# Redesigning a minibinder against a Bacteroidales nucleotidyltransferase

The target was a nucleotidyltransferase from Bacteroidales.

Target sequence: MDRYQIIRIIHDYMSRKPVLKAWIFGSFARGEEKAQSDIDILFVPDFEHGSFTLLTHGGMYEDLKQLLGREVDLVVDGSLRPYAQESVERDKILVYERAS

Starting binder: MSEEKLRRYRRFVESMSRRSGGRYEDDDEFVVEAMEILDEEGDPDEVFRKVDELYAEFLARARARRAERERERRERRRQ

The two are predicted to dock like this:
């Protein structure tokens, strides 16, 4: 599975979920990933259409792990320490944004 | 049903614990507190309520931090 397929899978998946925006970050975004590296995903939940719950988050984690065939790190935007947030802001690549 | 739902909650929080390793400002707080509640003996419905409340608070904090970050960016561009 190549980089474009991974990004396309994430984009299409997020378009069907209560998500406003999603990015990849970390080693995968920098092109430094190994074949088995985790894929780091940052996202903004959509609260307005219904509740976003722990089960929603966990279900998305399990779905993405299955679809991508490898571990994922599924991070809510705003949950990172300030130093980590700065690093992510430098590296992140937008892969999904809901159309207005 | 309650027992299966409890196993799902535990599995999800454990997965977050394994990856949060100090990277999240409040994720470590949510994960630590949620795991403590999930390990308590007692009424499963009360456990679900407590964990759901913690997660909602975690999301609210993340949403607020995101909003503050965006406000600061807008102010810098104006100056």
């Amino acid at each position: 599975m190549d980089r474009y397929q991974i990004i396309r899978i994430i984009h299409d998946y997020m378009s069907r979920k209560p998500v406003l925006k999603a990015w990849i970050f970390g080693s995968f975004a920098r092109g430094e990933e190994k074949a088995q590296s985790d894929i780091d995903i940052l996202f903004v939940p959509d609260f307005e259409h219904g509740s976003f719950t722990l089960l929603t988050h966990g279900g998305m984690y399990e779905d993405l792990k299955q679809l991508l065939g490898r571990e994922v790190d599924l991070v809510v935007d705003g949950s990172l320490r300030p130093y980590a947030q700065e690093s992510v802001e430098r590296d992140k690549i937008l892969v999904y944004e809901r159309a207005s | 049903m309650s027992e299966e739902k409890l196993r799902r909650y535990r599995r999800f929080v454990e997965s977050m614990s394994r990856r949060s390793g100090g990277r999240y400002e409040d994720d470590d707080e949510f994960v630590v507190e949620a795991m403590e509640i999930l390990d308590e003996e007692g009424d499963p419905d009360e456990v679900f309520r407590k964990v759901d409340e913690l997660y909602a608070e975690f999301l609210a904090r993340a949403r607020a931090r995101r909003a503050e970050r965006e406000r600061e960016r807008r102010e810098r561009r104006r100056q």

All structures and binding outcomes here were predicted computationally, and none was measured.

## Design 1

Judged against the starting binder, R65H+R73Y made little difference to predicted binding. The binder's H65 kept the arginine's hydrogen bond to the backbone of target G78. Its Y73 gave up a salt bridge with target E89 but also removed a like charge near target K92, effects that may have cancelled. The starting binder was retained.

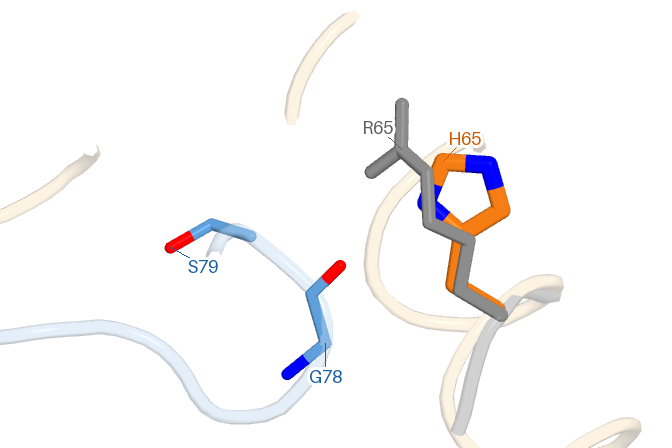
R65H near target G78 and S79, with the old side chain gray, the new one orange and target residues blue. Throughout, dashed lines are the polar contacts of just the one model drawn; the text counts only contacts that most of the models share.

## Design 2

With E25H+Y55L in place, the binder was predicted to bind less well. In helix 3, its Y55 had rested against target F52, T53, L54 and H57 and hydrogen-bonded to H57, whereas leucine reached only T53 and L54. In the binder's loop, H25 gained a hydrogen bond to target D73, but R23 lost its salt bridge there. Either change could have been responsible.

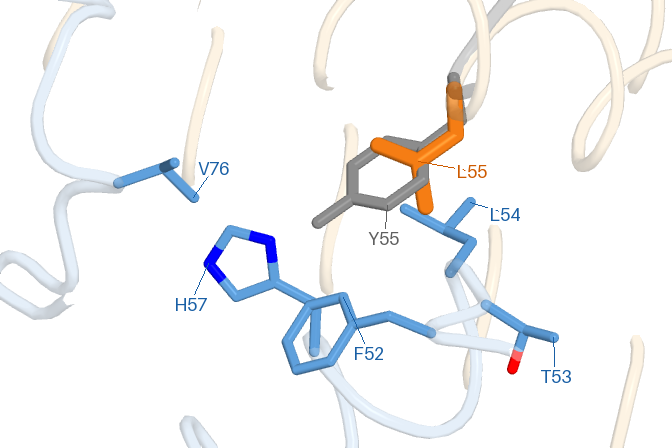
Y55L beside target F52, T53, L54 and H57.

## Design 3

Y55V+A62I, placed in the starting binder, sharply lowered predicted binding. Valine, like leucine, failed to reach target F52 and H57. The bulkier binder I62 touched target V76, while binder F58 lost its hold on target V76 and S79, perhaps through crowding.

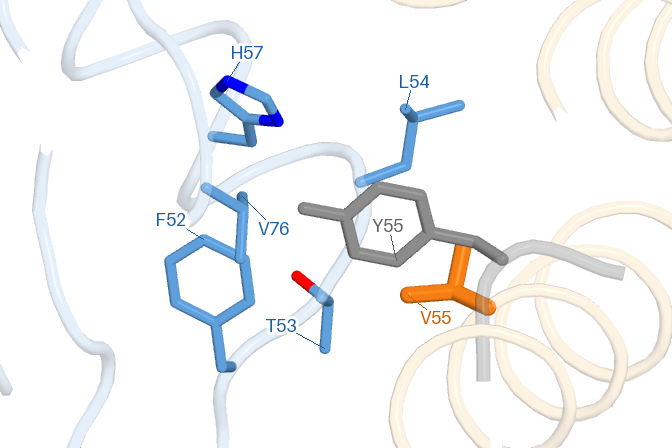
Y55V beside target F52, T53, L54 and H57.

## Design 4

Adding M16P+Y24F left expected binding about the same, and the pair was not kept. Binder M16 had only grazed the target. Without a hydroxyl, binder F24 lost the hydrogen bond to target D73, but it still lay against target V75, S79 and L80 and gained a backbone hydrogen bond to R81. The hydroxyl appeared dispensable.

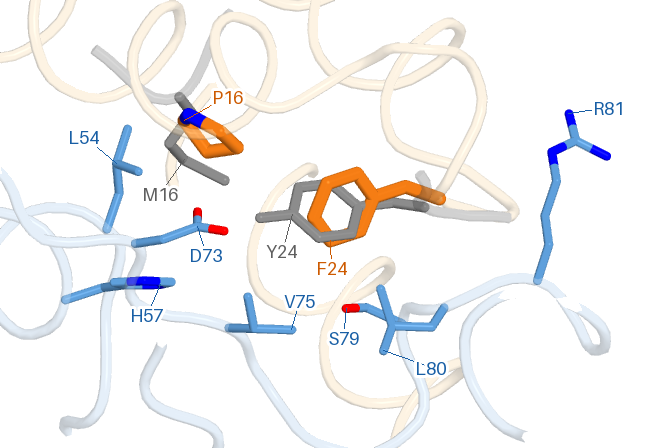
Y24F and M16P, with target L54, H57, D73, V75 and L80.

## Design 5

Compared with the starting binder, Y24F+L59F gave similar predicted binding and was set aside. Binder F24 behaved as before. The ring of binder F59 added target P45 and F47 to the leucine's contacts with F52 and V76, but binder F58 lost contact with V76. Wider packing at one position may have been offset elsewhere.

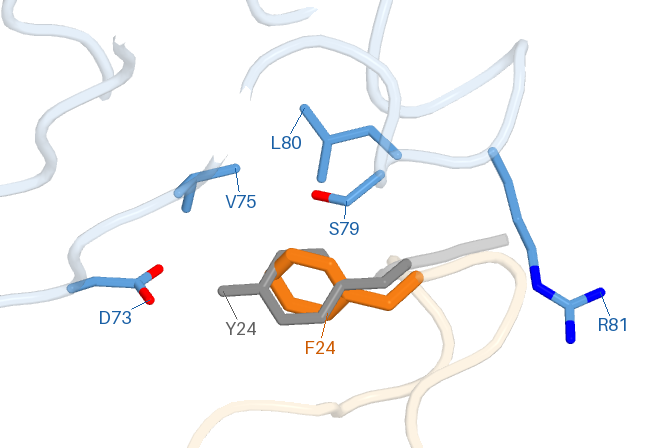
Y24F among target D73, V75, S79, L80 and R81.

## Design 6

With R23D+D52E, the binder was predicted to bind better. Its D52 had made no stable contact. Glutamate, one methylene longer, lay against target T53 and L54 and hydrogen-bonded to the backbone of L54 and L55, plausibly because a carboxylate pairs well with backbone amides.

Binder D23 lost the arginine's bonds to target D73 and R81, and neighbouring binder Y24 settled against target F25 and V88. Either the longer reach or the rearranged loop could explain the gain. This became the best design so far.

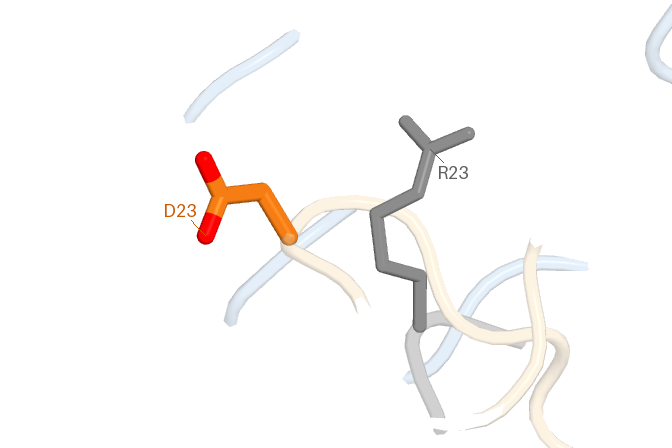
R23D, with the old binder laid onto the new pose and no target residue close enough to draw.

## Design 7

Y24H+D26Q, placed in the best design so far, left predicted binding about where it was and was not kept. Binder H24 lost the tyrosine's packing against target F25 and V88. Binder Q26, replacing a loosely engaged aspartate, met target V75 and hydrogen-bonded to S79, possibly compensating.

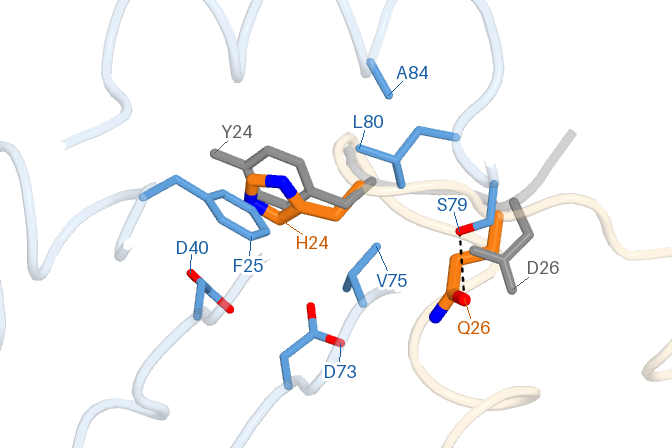
Y24H and D26Q near target F25, V75, S79 and L80.

## Design 8

Adding R11E+E52R weakened expected binding. Both changes reversed a charge. Binder R11 had formed a salt bridge with target E62, which now faced another negative side chain. Binder R52 merely brushed target L54 and lost the glutamate's hydrogen bonds to the target backbone, consistent with arginine being a donor rather than an acceptor. The two costs could not be separated.

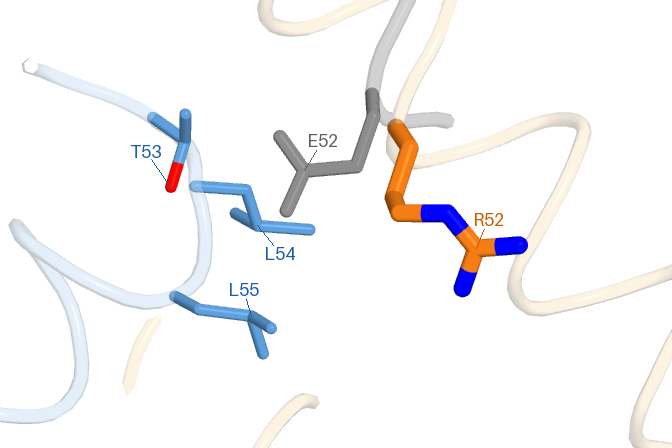
E52R beside target T53, L54 and L55.

## Design 9

Judged against design 6, Y24H+Y55T greatly diminished predicted binding. Of the broad patch under binder Y55, threonine retained only target L54. Binder H24 moved from target F25 and V88 to V75 and L80. Because Y24H had been tolerated in design 7, losing Y55 was the likelier cause, although Q26 may have masked a cost there.

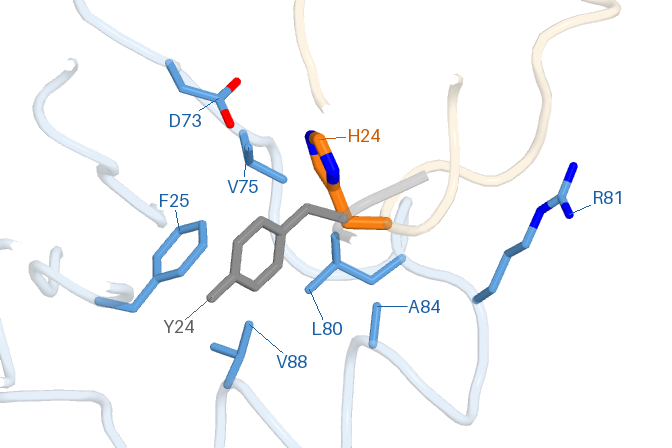
Y24H among target F25, V75, L80 and V88.

## Design 10

With Y9L+R18E in place, the binder was predicted to bind far worse. In helix 1, its Y9 had covered target L54 and L55, and its R18 had formed a salt bridge with target E71. The new complex could not be modelled reliably, so poorer packing and charge repulsion remained only possible explanations.

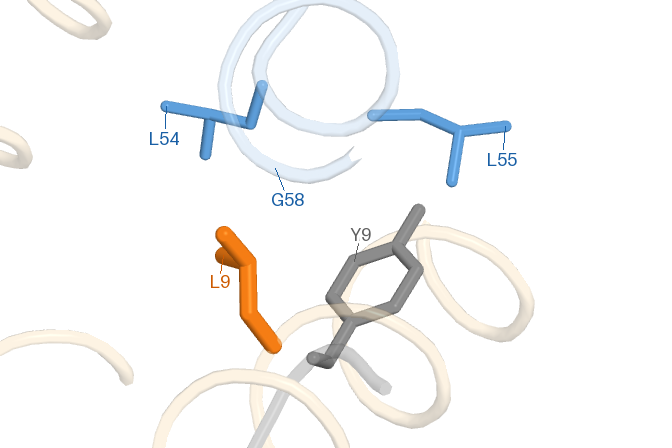
Y9L with target L54, L55 and G58.

## Design 11

F58Y+R78P, placed in design 6, shifted predicted binding favorably. The binder's ring at position 58 lay against target S79 with or without the hydroxyl, and its position 78, near the C terminus, made no lasting contact in either form. The contacts therefore did not explain the gain. Both changes were carried forward in the new best design so far.

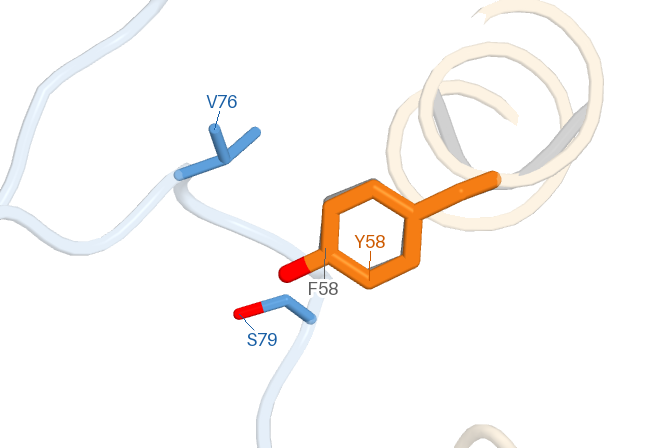
F58Y beside target V76 and S79.

## Design 12

Adding D23Y+R69F made computed binding weaker. Binder Y23 gained a backbone hydrogen bond with target R81 and closer packing against A84. Binder F69 lay along target Q85, E86 and E89 but lost the arginine's salt bridges with D77 and E89. A neutral ring probably suited this acidic patch less well.

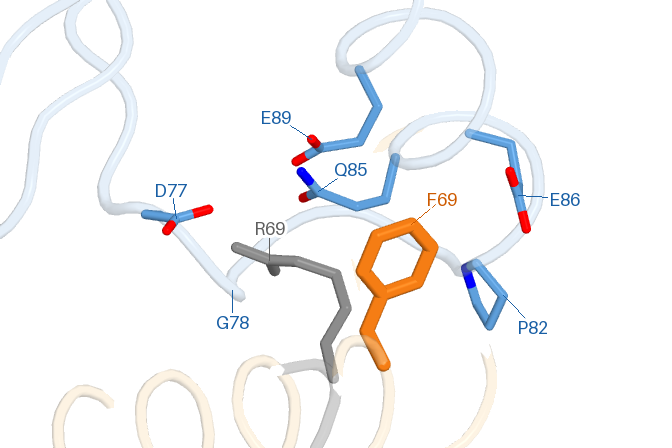
R69F near target D77, Q85, E86 and E89.

## Design 13

Relative to design 11, R65Q+Q79R reduced predicted binding. Binder Q65 preserved the hydrogen bond to the backbone of target G78, and the binder's last residue had no stable contact before or after. The contacts offered no reason for the decline.

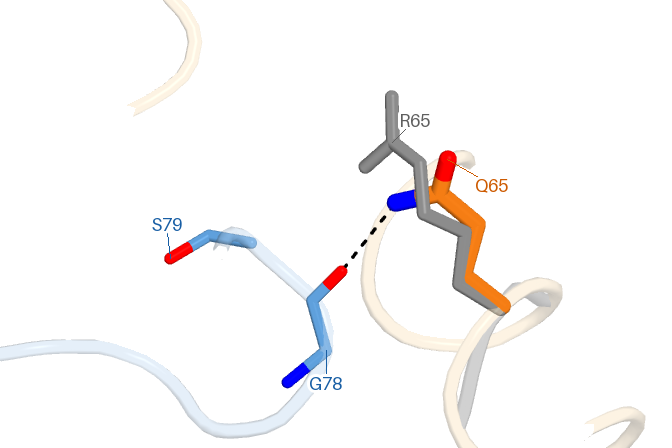
R65Q beside target G78 and S79.

## Design 14

Carrying Y24S+E70Y, the binder was expected to bind less well. Its S24 hydrogen-bonded to the backbone of target S79 and touched L80, but left the hydrophobic F25 and V88. Binder position 70 engaged the target in neither form, which pointed to the missing ring at 24 as the likelier cause.

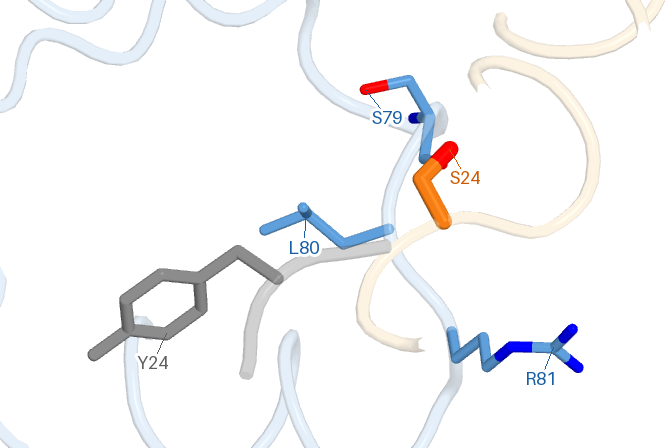
Y24S near target S79, L80 and R81, with the old binder laid onto the new pose.

## Design 15

D23R+R69Y, placed in design 11, shifted predicted binding unfavorably. The restored binder R23 made a backbone hydrogen bond with target R81 and leaned on A84. Binder Y69, like the earlier phenylalanine, forfeited the salt bridges to target D77 and E89. The repeated pattern supported a need for positive charge at 69, though both designs also replaced binder D23.

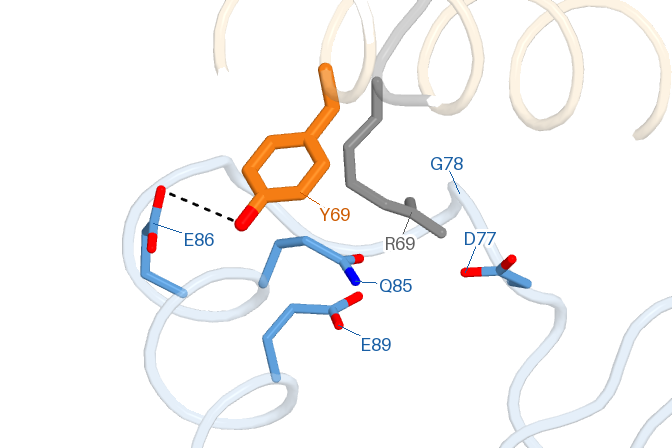
R69Y near target D77, Q85, E86 and E89.

## Design 16

Adding Y9A+R19S loosened predicted binding. Binder A9 only grazed target L54, where tyrosine had covered L54 and L55, and binder F30 and V51 also lost contact with L54. Binder S19 exchanged a salt bridge with target D73 and packing against V75 for a hydrogen bond to D73. Both truncations plausibly contributed.

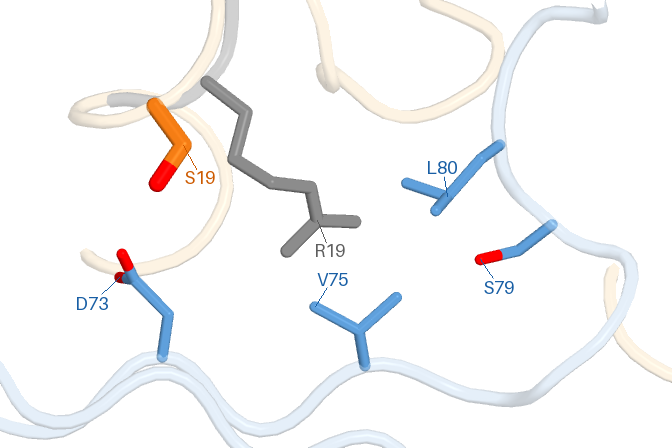
R19S near target D73 and V75.

## Design 17

Judged against design 11, D26I+R63A diminished predicted binding. Binder I26 skimmed target S79, L80 and R81 just as aspartate had, so its hydrophobic surface apparently found little use. Binder A63 lost the arginine's packing against target F47, and binder R66 traded its salt bridge with target D77 for a hydrogen bond to that residue's backbone. These losses may have outweighed gains elsewhere.

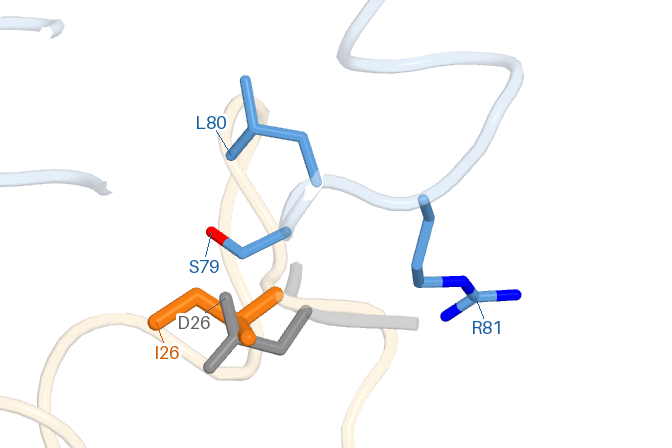
D26I beside target S79, L80 and R81.

## The final binder and what the target favors

The best design overall was design 11, which carried R23D+D52E+F58Y+R78P. It had a confidently modelled interface and was predicted to bind better than the starting binder.

Final binder: MSEEKLRRYRRFVESMSRRSGGDYEDDDEFVVEAMEILDEEGDPDEVFRKVEELYAEYLARARARRAERERERRERRPQ

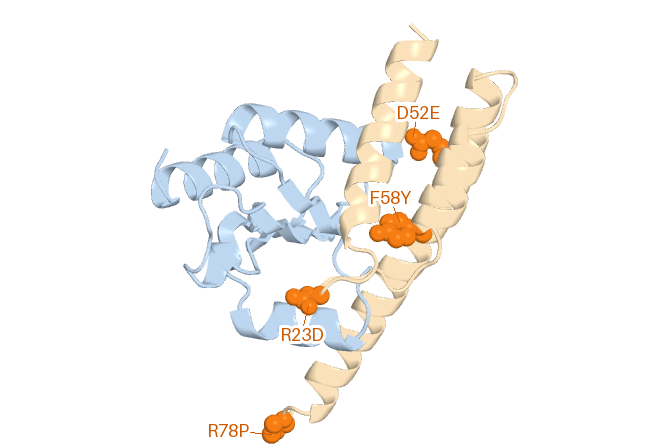
The final complex, with the target pale blue, the binder pale orange and side chains that differ from the start as orange spheres.

Because changes came in pairs, preferences at single positions remained inferences. The predictions favored large aromatic side chains on the target's hydrophobic patches: binder Y55 across target F52, T53, L54 and H57, binder Y9 on target L54 and L55, and, less strictly, binder Y24 on target F25 and V88. They also favored arginines facing the target's acids, with binder R11, R18 and R19 meeting target E62, E71 and D73 respectively, and binder R69 bridging target D77 and E89. The improved designs used a glutamate at binder position 52 to reach the target backbone, together with binder D23, and then added binder Y58 and P78, whose roles were unclear.

The predictions argued most consistently against shrinking binder Y55 or Y9. They also disfavored reversing or removing the charge at binder positions 11, 18, 19 and 69, and putting arginine at 52. Extra hydrophobic bulk at binder positions 26, 59 and 62 brought no predicted benefit in the pairs tried.